# An antibody Fv against an ArsR-type helix-turn-helix protein

The starting design is an antibody Fv that sits mainly on the loops of its target, an HTH arsR-type domain-containing protein, and reaches onto neighboring helices.

Target sequence: MDLLEIFKALSNPTRLQILKGLKDPAKNFPPQDEGDVHTVGVCVSSIQEGIGLSQSTVSGYLATLQRVGLVEVRRIGQWTYYKRNEATISALAEIIGKDL

Starting design: VH: QVQLVQSGAEVKKPGASVKVSCKASGYTFTYYLIHWVRQAPGQGLEWMGRIGQEESQAKYAPRLQDRVTMTRDTSTSTVYMELSSLRSEDTAVYYCARQYMLTFDYWGQGTTVTVSS VL: DVVMTQSPLSLPVTLGQPASISCKSSQSLLNSNGDSNLNWFQQRPGQSPRRLIYEASNRDSGVPDRFSGSGSGTDFTLKISRVEAEDVGVYYCMQRYYSRATFGQGTRLEIK

The predicted pose of the binder on its target:
């Protein structure tokens, strides 16, 4: 776990908003046509609609979160899905509470 | 506290334009969608559109998309709704509302726009 | 667009008696959590709308417990267990689960 890179990734209000939204995607994002949000995650177009940003902007933010392991990406056919990496987030919470 | 404060009442002639402002305070303005909803006298609520961080990503009700434009000014935490080519049936109270999750949690006080000859 | 249909549109009620308002949506509002994304708003005379209920049954902060919401999917009900004078106004159901927000026609509650 690269702690400094994780903090850098979290130091953006919109990336935080996306990550918080992915905590309960059914409450934050409109329905998606393909793929169950609990199984594969949330597609970029649903995140785009829920946040009100362009697809390229949302994709850039998701790539940053994925690079540091805060979200996982899954590709099924031509669709790309994102969900929270709960293992990484739990490990981060332990480090903050015990080592910092 | 979250507040949405709208500009004052307007009286316009048919064919003119009106621009209503909605100034936000008490939260991080840029990260919430703002919706516009209007209500003609004695009528129900009609959704007009919404705007978020990017003006180019604003969405409008199909019936109004030719005449409505929504803009924002981050430096003043203000959203604007402009309706052009006004008609008498555009006489209404215009509301802004903040979206949180998939619902509206705060509303502006409303702006009365009267269109008359 | 999702059509939201309310009944009745006019609801005269005697003080202290219950009131019930129906809302039906043309598409399911059931999300992947098993909750329904249906909202109820109250508009008192001369005021802006105020949220009462979100997710079909959750009361917003400061809403009296005489208000309750129920239903799932496409069929929803708002109940007031004992109507008080301050409850006069128009009640709207609303969804923003789909891209364009839509409202019911409104139910005007009056004291008879």
């Amino acid at each position: 776990m690269d702690l400094l890179e994780i903090f850098k990734a979290l130091s953006n209000p919109t990336r935080l908003q996306i990550l918080k939204g992915l905590k309960d995607p059914a409450k934050n994002f409109p329905p998606q046509d393909e793929g169950d949000v609990h199984t594969v995650g949330v597609c970029v177009s649903s995140i785009q609609e829920g946040i009100g940003l362009s697809q390229s902007t949302v994709s850039g933010y998701l790539a940053t979160l994925q690079r540091v392991g805060l979200v996982e990406v899954r590709r099924i056919g031509q669709w790309t899905y994102y969900k929270r990496n709960e293992a990484t987030i739990s490990a981060l919470a332990e480090i903050i509470g015990k080592d910092l | 506290q979250v507040q949405l404060v709208q500009s004052g009442a307007e009286v316009k002639k048919p064919g003119a334009s009106v621009k209503v402002s909605c100034k936000a305070s008490g939260y991080t303005f840029t990260y919430y969608l703002i919706h516009w909803v209007r209500q003609a006298p004695g009528q129900g609520l009609e959704w007009m559109g919404r705007i978020g961080q990017e003006e180019s990503q604003a969405k409008y009700a199909p019936r109004l998309q030719d005449r409505v434009t929504m803009t924002r000014d981050t430096s003043t935490s203000t959203v604007y709704m402009e309706l052009s080519s006004l008609r008498s049936e555009d006489t209404a109270v215009y509301y802004c509302a903040r979206q949180y999750m998939l619902t509206f949690d705060y509303w502006g006080q409303g702006t009365t726009v009267t269109v008359s000859s | 667009d999702v059509v939201m249909t309310q009944s009745p549109l006019s609801l005269p009620v005697t003080l202290g008696q219950p009131a019930s308002i129906s809302c039906k949506s043309s598409q399911s509002l059931l999300n992947s959590n098993g909750d329904s994304n249906l909202n109820w708003f109250q508009q008192r005379p001369g005021q802006s709308p105020r949220r009462l209920i979100y997710e079909a049954s959750n009361r917003d902060s400061g809403v009296p417990d005489r208000f309750s919401g129920s239903g799932s999917g496409t069929d929803f009900t708002l109940k007031i267990s004992r109507v008080e004078a301050e409850d006069v106004g128009v009640y709207y159901c609303m969804q923003r689960y789909y891209s364009r927000a839509t409202f019911g026609q409104g139910t005007r509650l009056e004291i008879k």

Binder residues are labeled VH or VL and numbered sequentially along each chain; unlabeled residues belong to the target. Every structure and every shift in binding described here comes from computation, not experiment.

CDR-H2 lies along target Gly52 to Ser54, while CDR-H3 and the VL loops gather around the stretch from Asp24 to His38. VH Arg50, VH Lys59 and VL Arg96 form salt bridges with Glu49.

## The Pro13 helix and the Ala26 to Pro31 loop

Round 1, VH Tyr31Phe + VH Met101Glu, is predicted to leave the stability of the complex about the same. VH Phe31 keeps the packing on Pro13 and the backbone hydrogen bond to Gln17, though it stops packing on Gln17. VH Glu101 rests against Lys27 as methionine does. Neither mutation is kept.

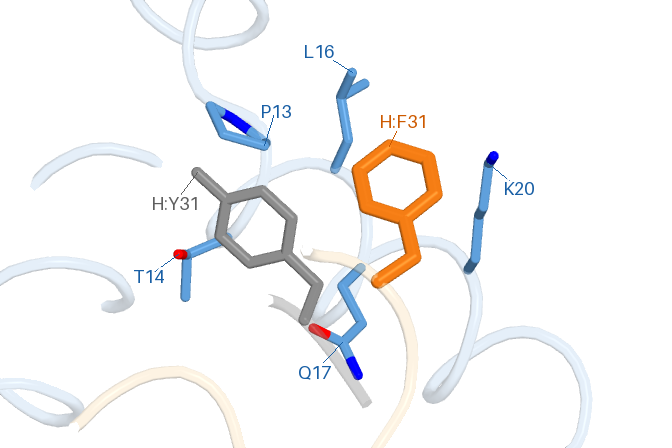
VH Tyr31Phe near target Pro13 and Gln17, with the old side chain gray, the new one orange and target residues blue. Each close-up shows one of several predicted models, with close polar atoms joined by dashes; the text goes by what most predictions agree on, which may be fewer bonds.

Round 2 tries VH Tyr31Phe + VL Asn31His and is predicted to destabilize the complex strongly. No reliable pose emerges, so the new contacts are unknown. Since the phenylalanine is tolerated in round 1, suspicion falls on replacing VL Asn31, which lies against Ala26.

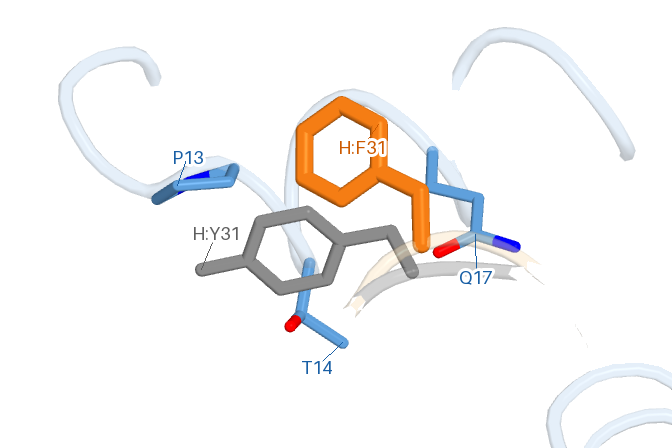
VH Tyr31Phe with target Pro13, Thr14 and Gln17.

In round 3, VH Met101Glu alone makes no appreciable difference to predicted stability and is dropped. Both side chains pack on Lys27, and the glutamate forms no salt bridge. An opposite charge nearby does not guarantee an ion pair.

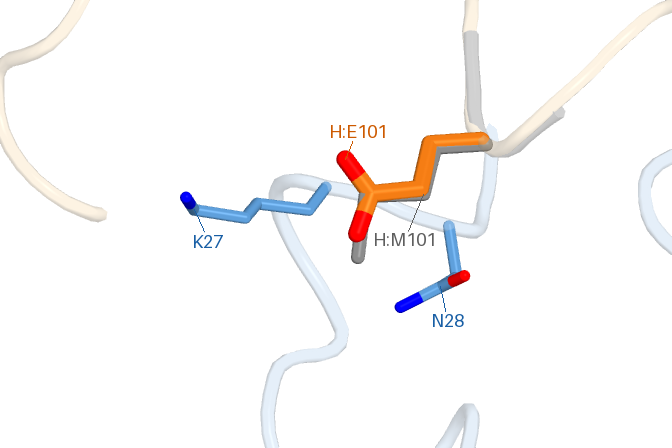
VH Met101Glu beside target Lys27 and Asn28.

VL Tyr97Phe, in round 4, is also predicted to be neutral. Either ring rests on Pro31, suggesting that the hydroxyl adds little. The starting design remains the best design so far.

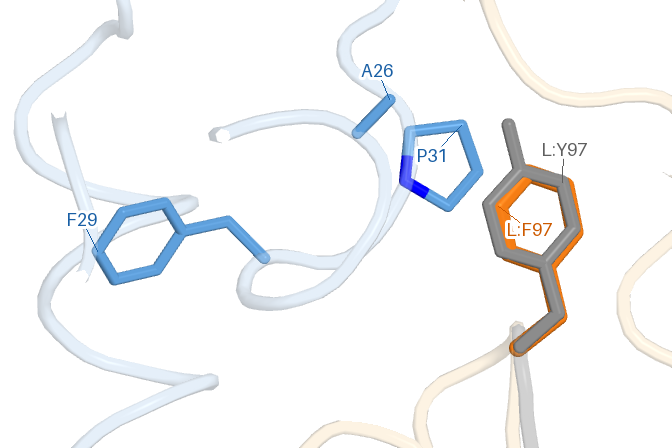
VL Tyr97Phe near target Phe29 and Pro31.

Round 5 combines VH Leu102Phe + VL Asn31Ser, with a large predicted destabilization. VH Leu102 normally fits against Lys27, Asn28 and Phe29 and shares a backbone hydrogen bond with Lys27. A rigid ring may fit poorly there, or serine may be too small to cover Ala26, but the variant cannot be placed with confidence and the cause stays open.

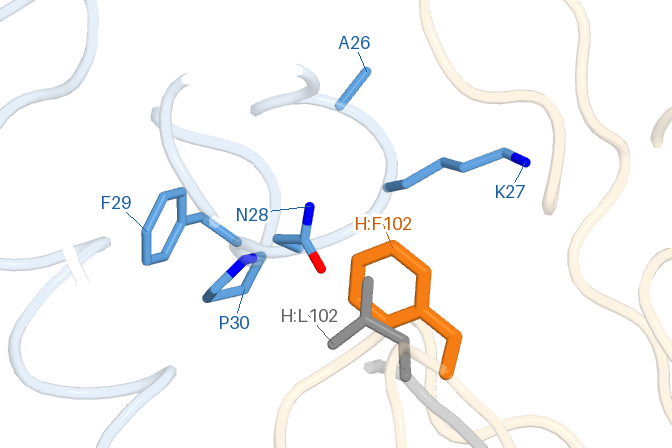
VH Leu102Phe beside target Lys27, Asn28 and Phe29.

## The Gly35 to His38 loop, Glu49 and CDR-H1

Round 6, VL Ser32Gln, is predicted to stabilize the complex. Serine hydrogen-bonds to His38; glutamine instead bonds to the backbone of Gly35 and Val37 and packs on Val37. The longer side chain probably helps by reaching exposed backbone groups while covering some nonpolar surface. The mutation is carried forward.

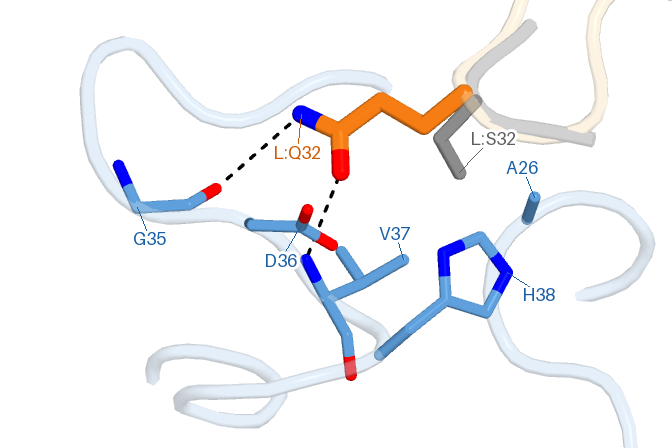
VL Ser32Gln near target Gly35, Val37 and His38.

Round 7 adds VH Tyr100Glu + VL Arg96Tyr, and the prediction is a further stabilization. VH position 100 has no lasting target contact before or after. VL Tyr96 gives up arginine's salt bridge and only grazes Glu49. Elsewhere, VH Leu33 gains packing on Ile51, and VL Asn31 gains a hydrogen bond to the Ala26 backbone. The benefit may be indirect, through reseated loops or less crowding of positive charge around Glu49. Neither mutation can be credited alone, and both are kept.

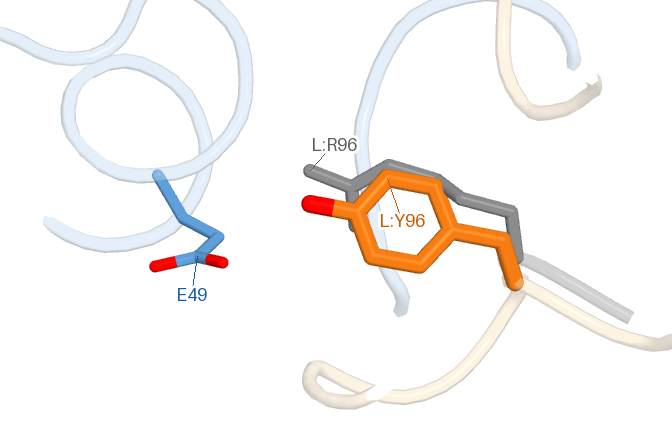
VL Arg96Tyr beside target Glu49.

In round 8, VH Tyr31Ile is predicted to stabilize the complex. Isoleucine retains the Pro13 packing and the backbone hydrogen bond to Gln17. The gains are nearby: VH Leu33 reaches Gly52, and VH Gln53 hydrogen-bonds to the backbone of Ile51 and Gly52. A smaller side chain plausibly lets these loops settle closer. The mutation joins the best design so far.

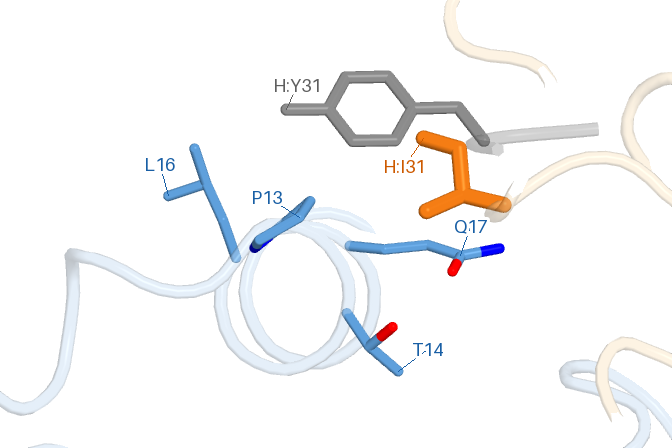
VH Tyr31Ile near target Pro13 and Gln17.

## CDR-H2 along Ile51 to Thr57

Round 9, VH Glu54Ser, is predicted to destabilize the complex sharply. Glutamate packs on Leu53 and hydrogen-bonds to Thr57 and to both the backbone and side chain of Ser54. Serine keeps only the backbone bond with Gly52. It appears too short to replace a carboxylate that accepts several hydrogen bonds at once, and the glutamate stays.

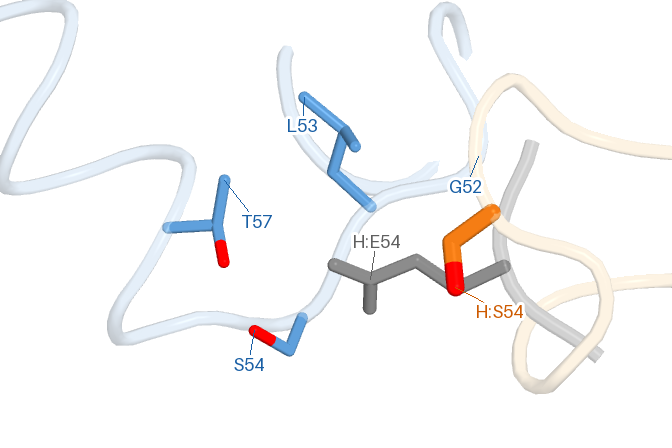
VH Glu54Ser with target Leu53, Ser54 and Thr57.

For VH Gln53Arg + VH Met101Glu, round 10 predicts a less stable complex. VH Arg53 holds on to Ile51, Gly52 and Leu53 but lacks glutamine's hydrogen bonds to Thr14 and Gln17. VH Ile31 loses its contacts with that same helix, and VH Leu33 leaves Ile51. VH Glu101 still touches Lys27 and is neutral alone in the starting design, so arginine is the likelier cause. The pair is discarded.

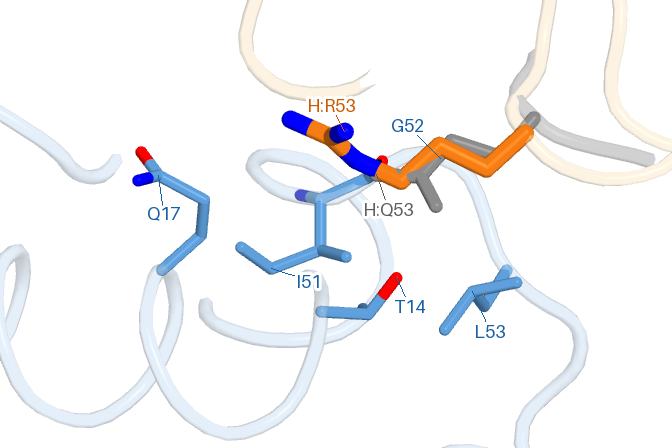
VH Gln53Arg among target Thr14, Gln17, Ile51 and Leu53.

## Around Ala26, Lys27 and Pro31

Round 11 tests VL Asn31His alone, and it is predicted to destabilize the complex greatly. Histidine still lies against Ala26 but loses the hydrogen bond to its backbone. Neighboring VL Asn33 loses its bonds to Asp24 and His38, and VH Glu54 loses one to Ser54. The bulkier ring seems to upset a closely fitted polar network, which supports the suspicion from round 2.

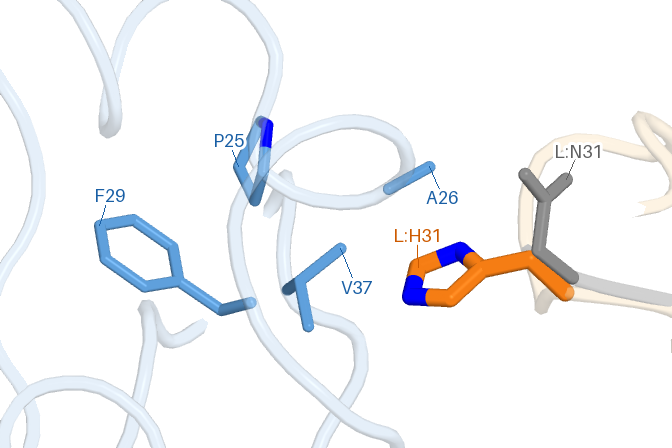
VL Asn31His near target Ala26, Phe29 and Val37.

Round 12, VH Met101Glu + VL Tyr98Trp, is predicted to destabilize the complex. The two positions keep their packing on Lys27 and Pro31, respectively, so local contacts do not explain the result. Farther away, the VH Leu33 and VH Gln53 contacts gained in round 8 disappear. The larger indole may shift the Fv, though it is not tested alone. Neither mutation is retained.

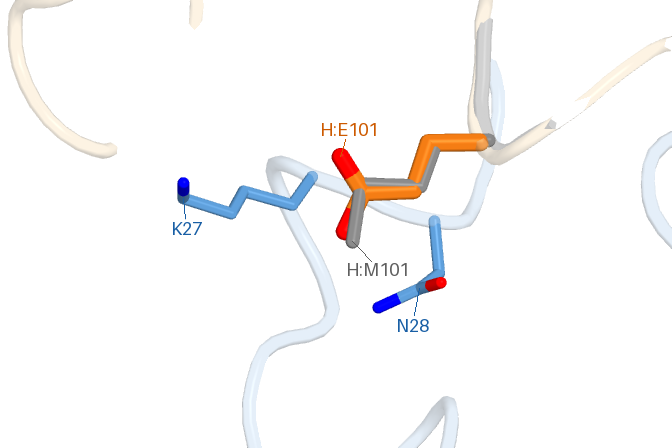
VH Met101Glu with target Lys27 and Asn28.

## The Glu49 to Ser54 segment and the VL loops

In round 13, VH Gln57Lys + VL Gln32Ser is predicted to leave the complex much less stable. VH Lys57 packs on Leu53 and Ser54 but misses Gly52. VL Ser32 returns to His38, giving up Gly35 and Val37. Hydrogen bonds to the backbone of Ile51 and Ala26 also go, as does VH Leu33's packing on Gly52. Undoing round 6 probably explains part of the loss; the lysine's share is unknown.

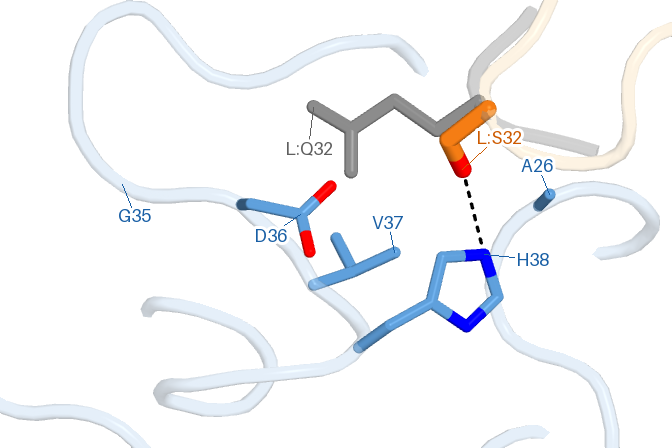
VL Gln32Ser near target Gly35, Val37 and His38.

Round 14 pairs VH Leu33Trp + VL Glu55Tyr and is predicted to destabilize the complex severely. VH Trp33 keeps Ile51 and Gly52, adding packing on Gly50 and a hydrogen bond to its backbone. However, VH Gln53 and VH Glu54 lose their backbone bonds with Gly52. VL Tyr55 trades the Lys27 salt bridge for a hydrogen bond to that residue's backbone. Displacement of CDR-H2, loss of the ion pair, or both could outweigh the new contacts.

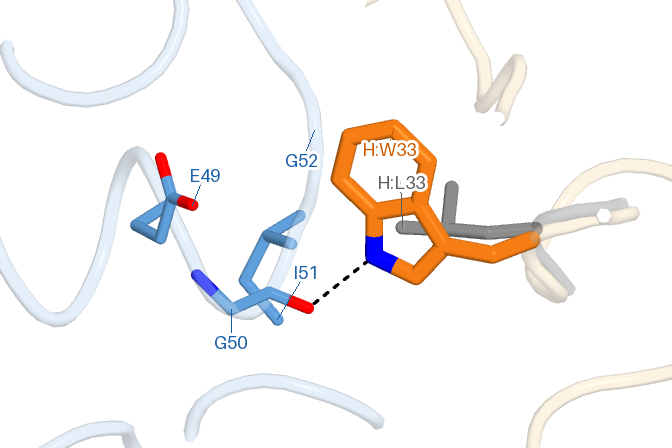
VH Leu33Trp beside target Gly50, Ile51 and Gly52.

With VH Gln57Tyr + VL Tyr97Ser, round 15 gives a large predicted destabilization. VH Tyr57 picks up Gln48 but leaves Ser54, and VL Ser97 no longer reaches Pro31. VH Leu102 comes off Phe29, and hydrogen bonds to Ser54 and Ala26 are lost, although VL Gln32 gains one to His38. Together with round 4, this suggests that the ring at VL position 97 matters, but the VH mutation may contribute too.

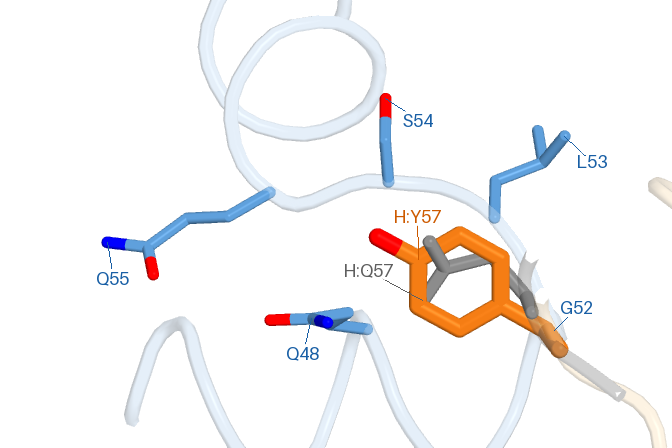
VH Gln57Tyr near target Gln48, Gly52, Leu53 and Ser54.

Round 16, VL Tyr98Arg, is predicted to destabilize the complex. Arginine exchanges packing on Pro31 for a salt bridge with Asp33. New hydrogen bonds form to His38 and Glu49, but VH Lys59 loses its Glu49 salt bridge, VH Leu33 leaves Gly52 and VH Leu102 leaves Phe29. The new ion pair apparently cannot repay those losses and the removal of a ring from proline.

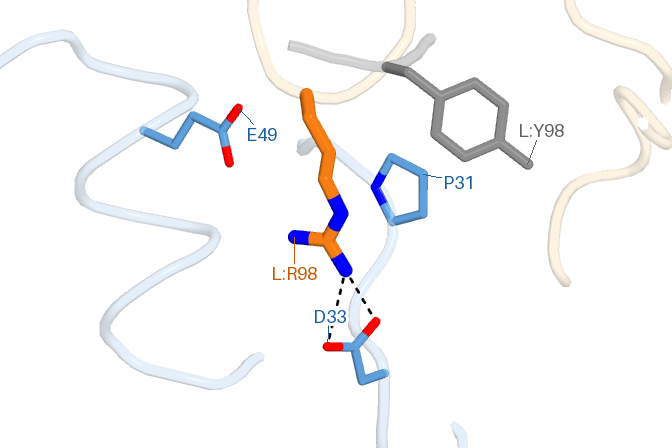
VL Tyr98Arg with target Pro31, Asp33 and Glu49.

## The whole interface

The best design overall comes from round 8 and carries VH Tyr31Ile + VH Tyr100Glu + VL Ser32Gln + VL Arg96Tyr. It is predicted to form a far more stable complex than the starting design, and its interface is modelled with confidence.

Final design: VH: QVQLVQSGAEVKKPGASVKVSCKASGYTFTIYLIHWVRQAPGQGLEWMGRIGQEESQAKYAPRLQDRVTMTRDTSTSTVYMELSSLRSEDTAVYYCARQEMLTFDYWGQGTTVTVSS VL: DVVMTQSPLSLPVTLGQPASISCKSSQSLLNQNGDSNLNWFQQRPGQSPRRLIYEASNRDSGVPDRFSGSGSGTDFTLKISRVEAEDVGVYYCMQYYYSRATFGQGTRLEIK

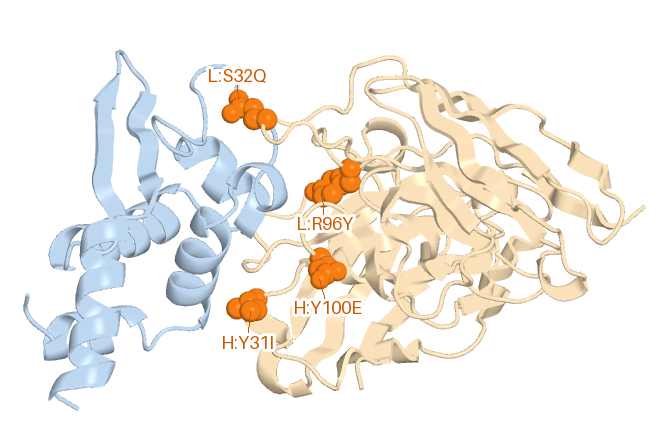
The final complex, with the target pale blue, the binder pale orange and side chains that differ from the start as orange spheres.

The predictions favor a binder that hydrogen-bonds to the target's exposed backbone in two regions. Along Ile51 to Thr57, they favor glutamate at VH 54 and glutamine at VH 53, which also reaches Thr14 and Gln17. Medium-sized aliphatic residues at VH 31 and VH 33 and glutamine at VH 57 supply the surrounding packing. Along Asp24 to His38, they favor amides: VL Asn31, VL Gln32 and VL Asn33.

Between these regions, the preferred design keeps tyrosine-sized rings at VL 97 and VL 98 against Pro31, and VH Leu102 against Phe29 and Pro30. It pairs VL Glu55 with Lys27, and VH Arg50 and VH Lys59 with Glu49. The predictions disfavor serine at VH 54, histidine at VL 31 and arginine at VL 98. Paired mutations also caution, less conclusively, against extra bulk at VH 33, VH 53, VH 102 and VL 98.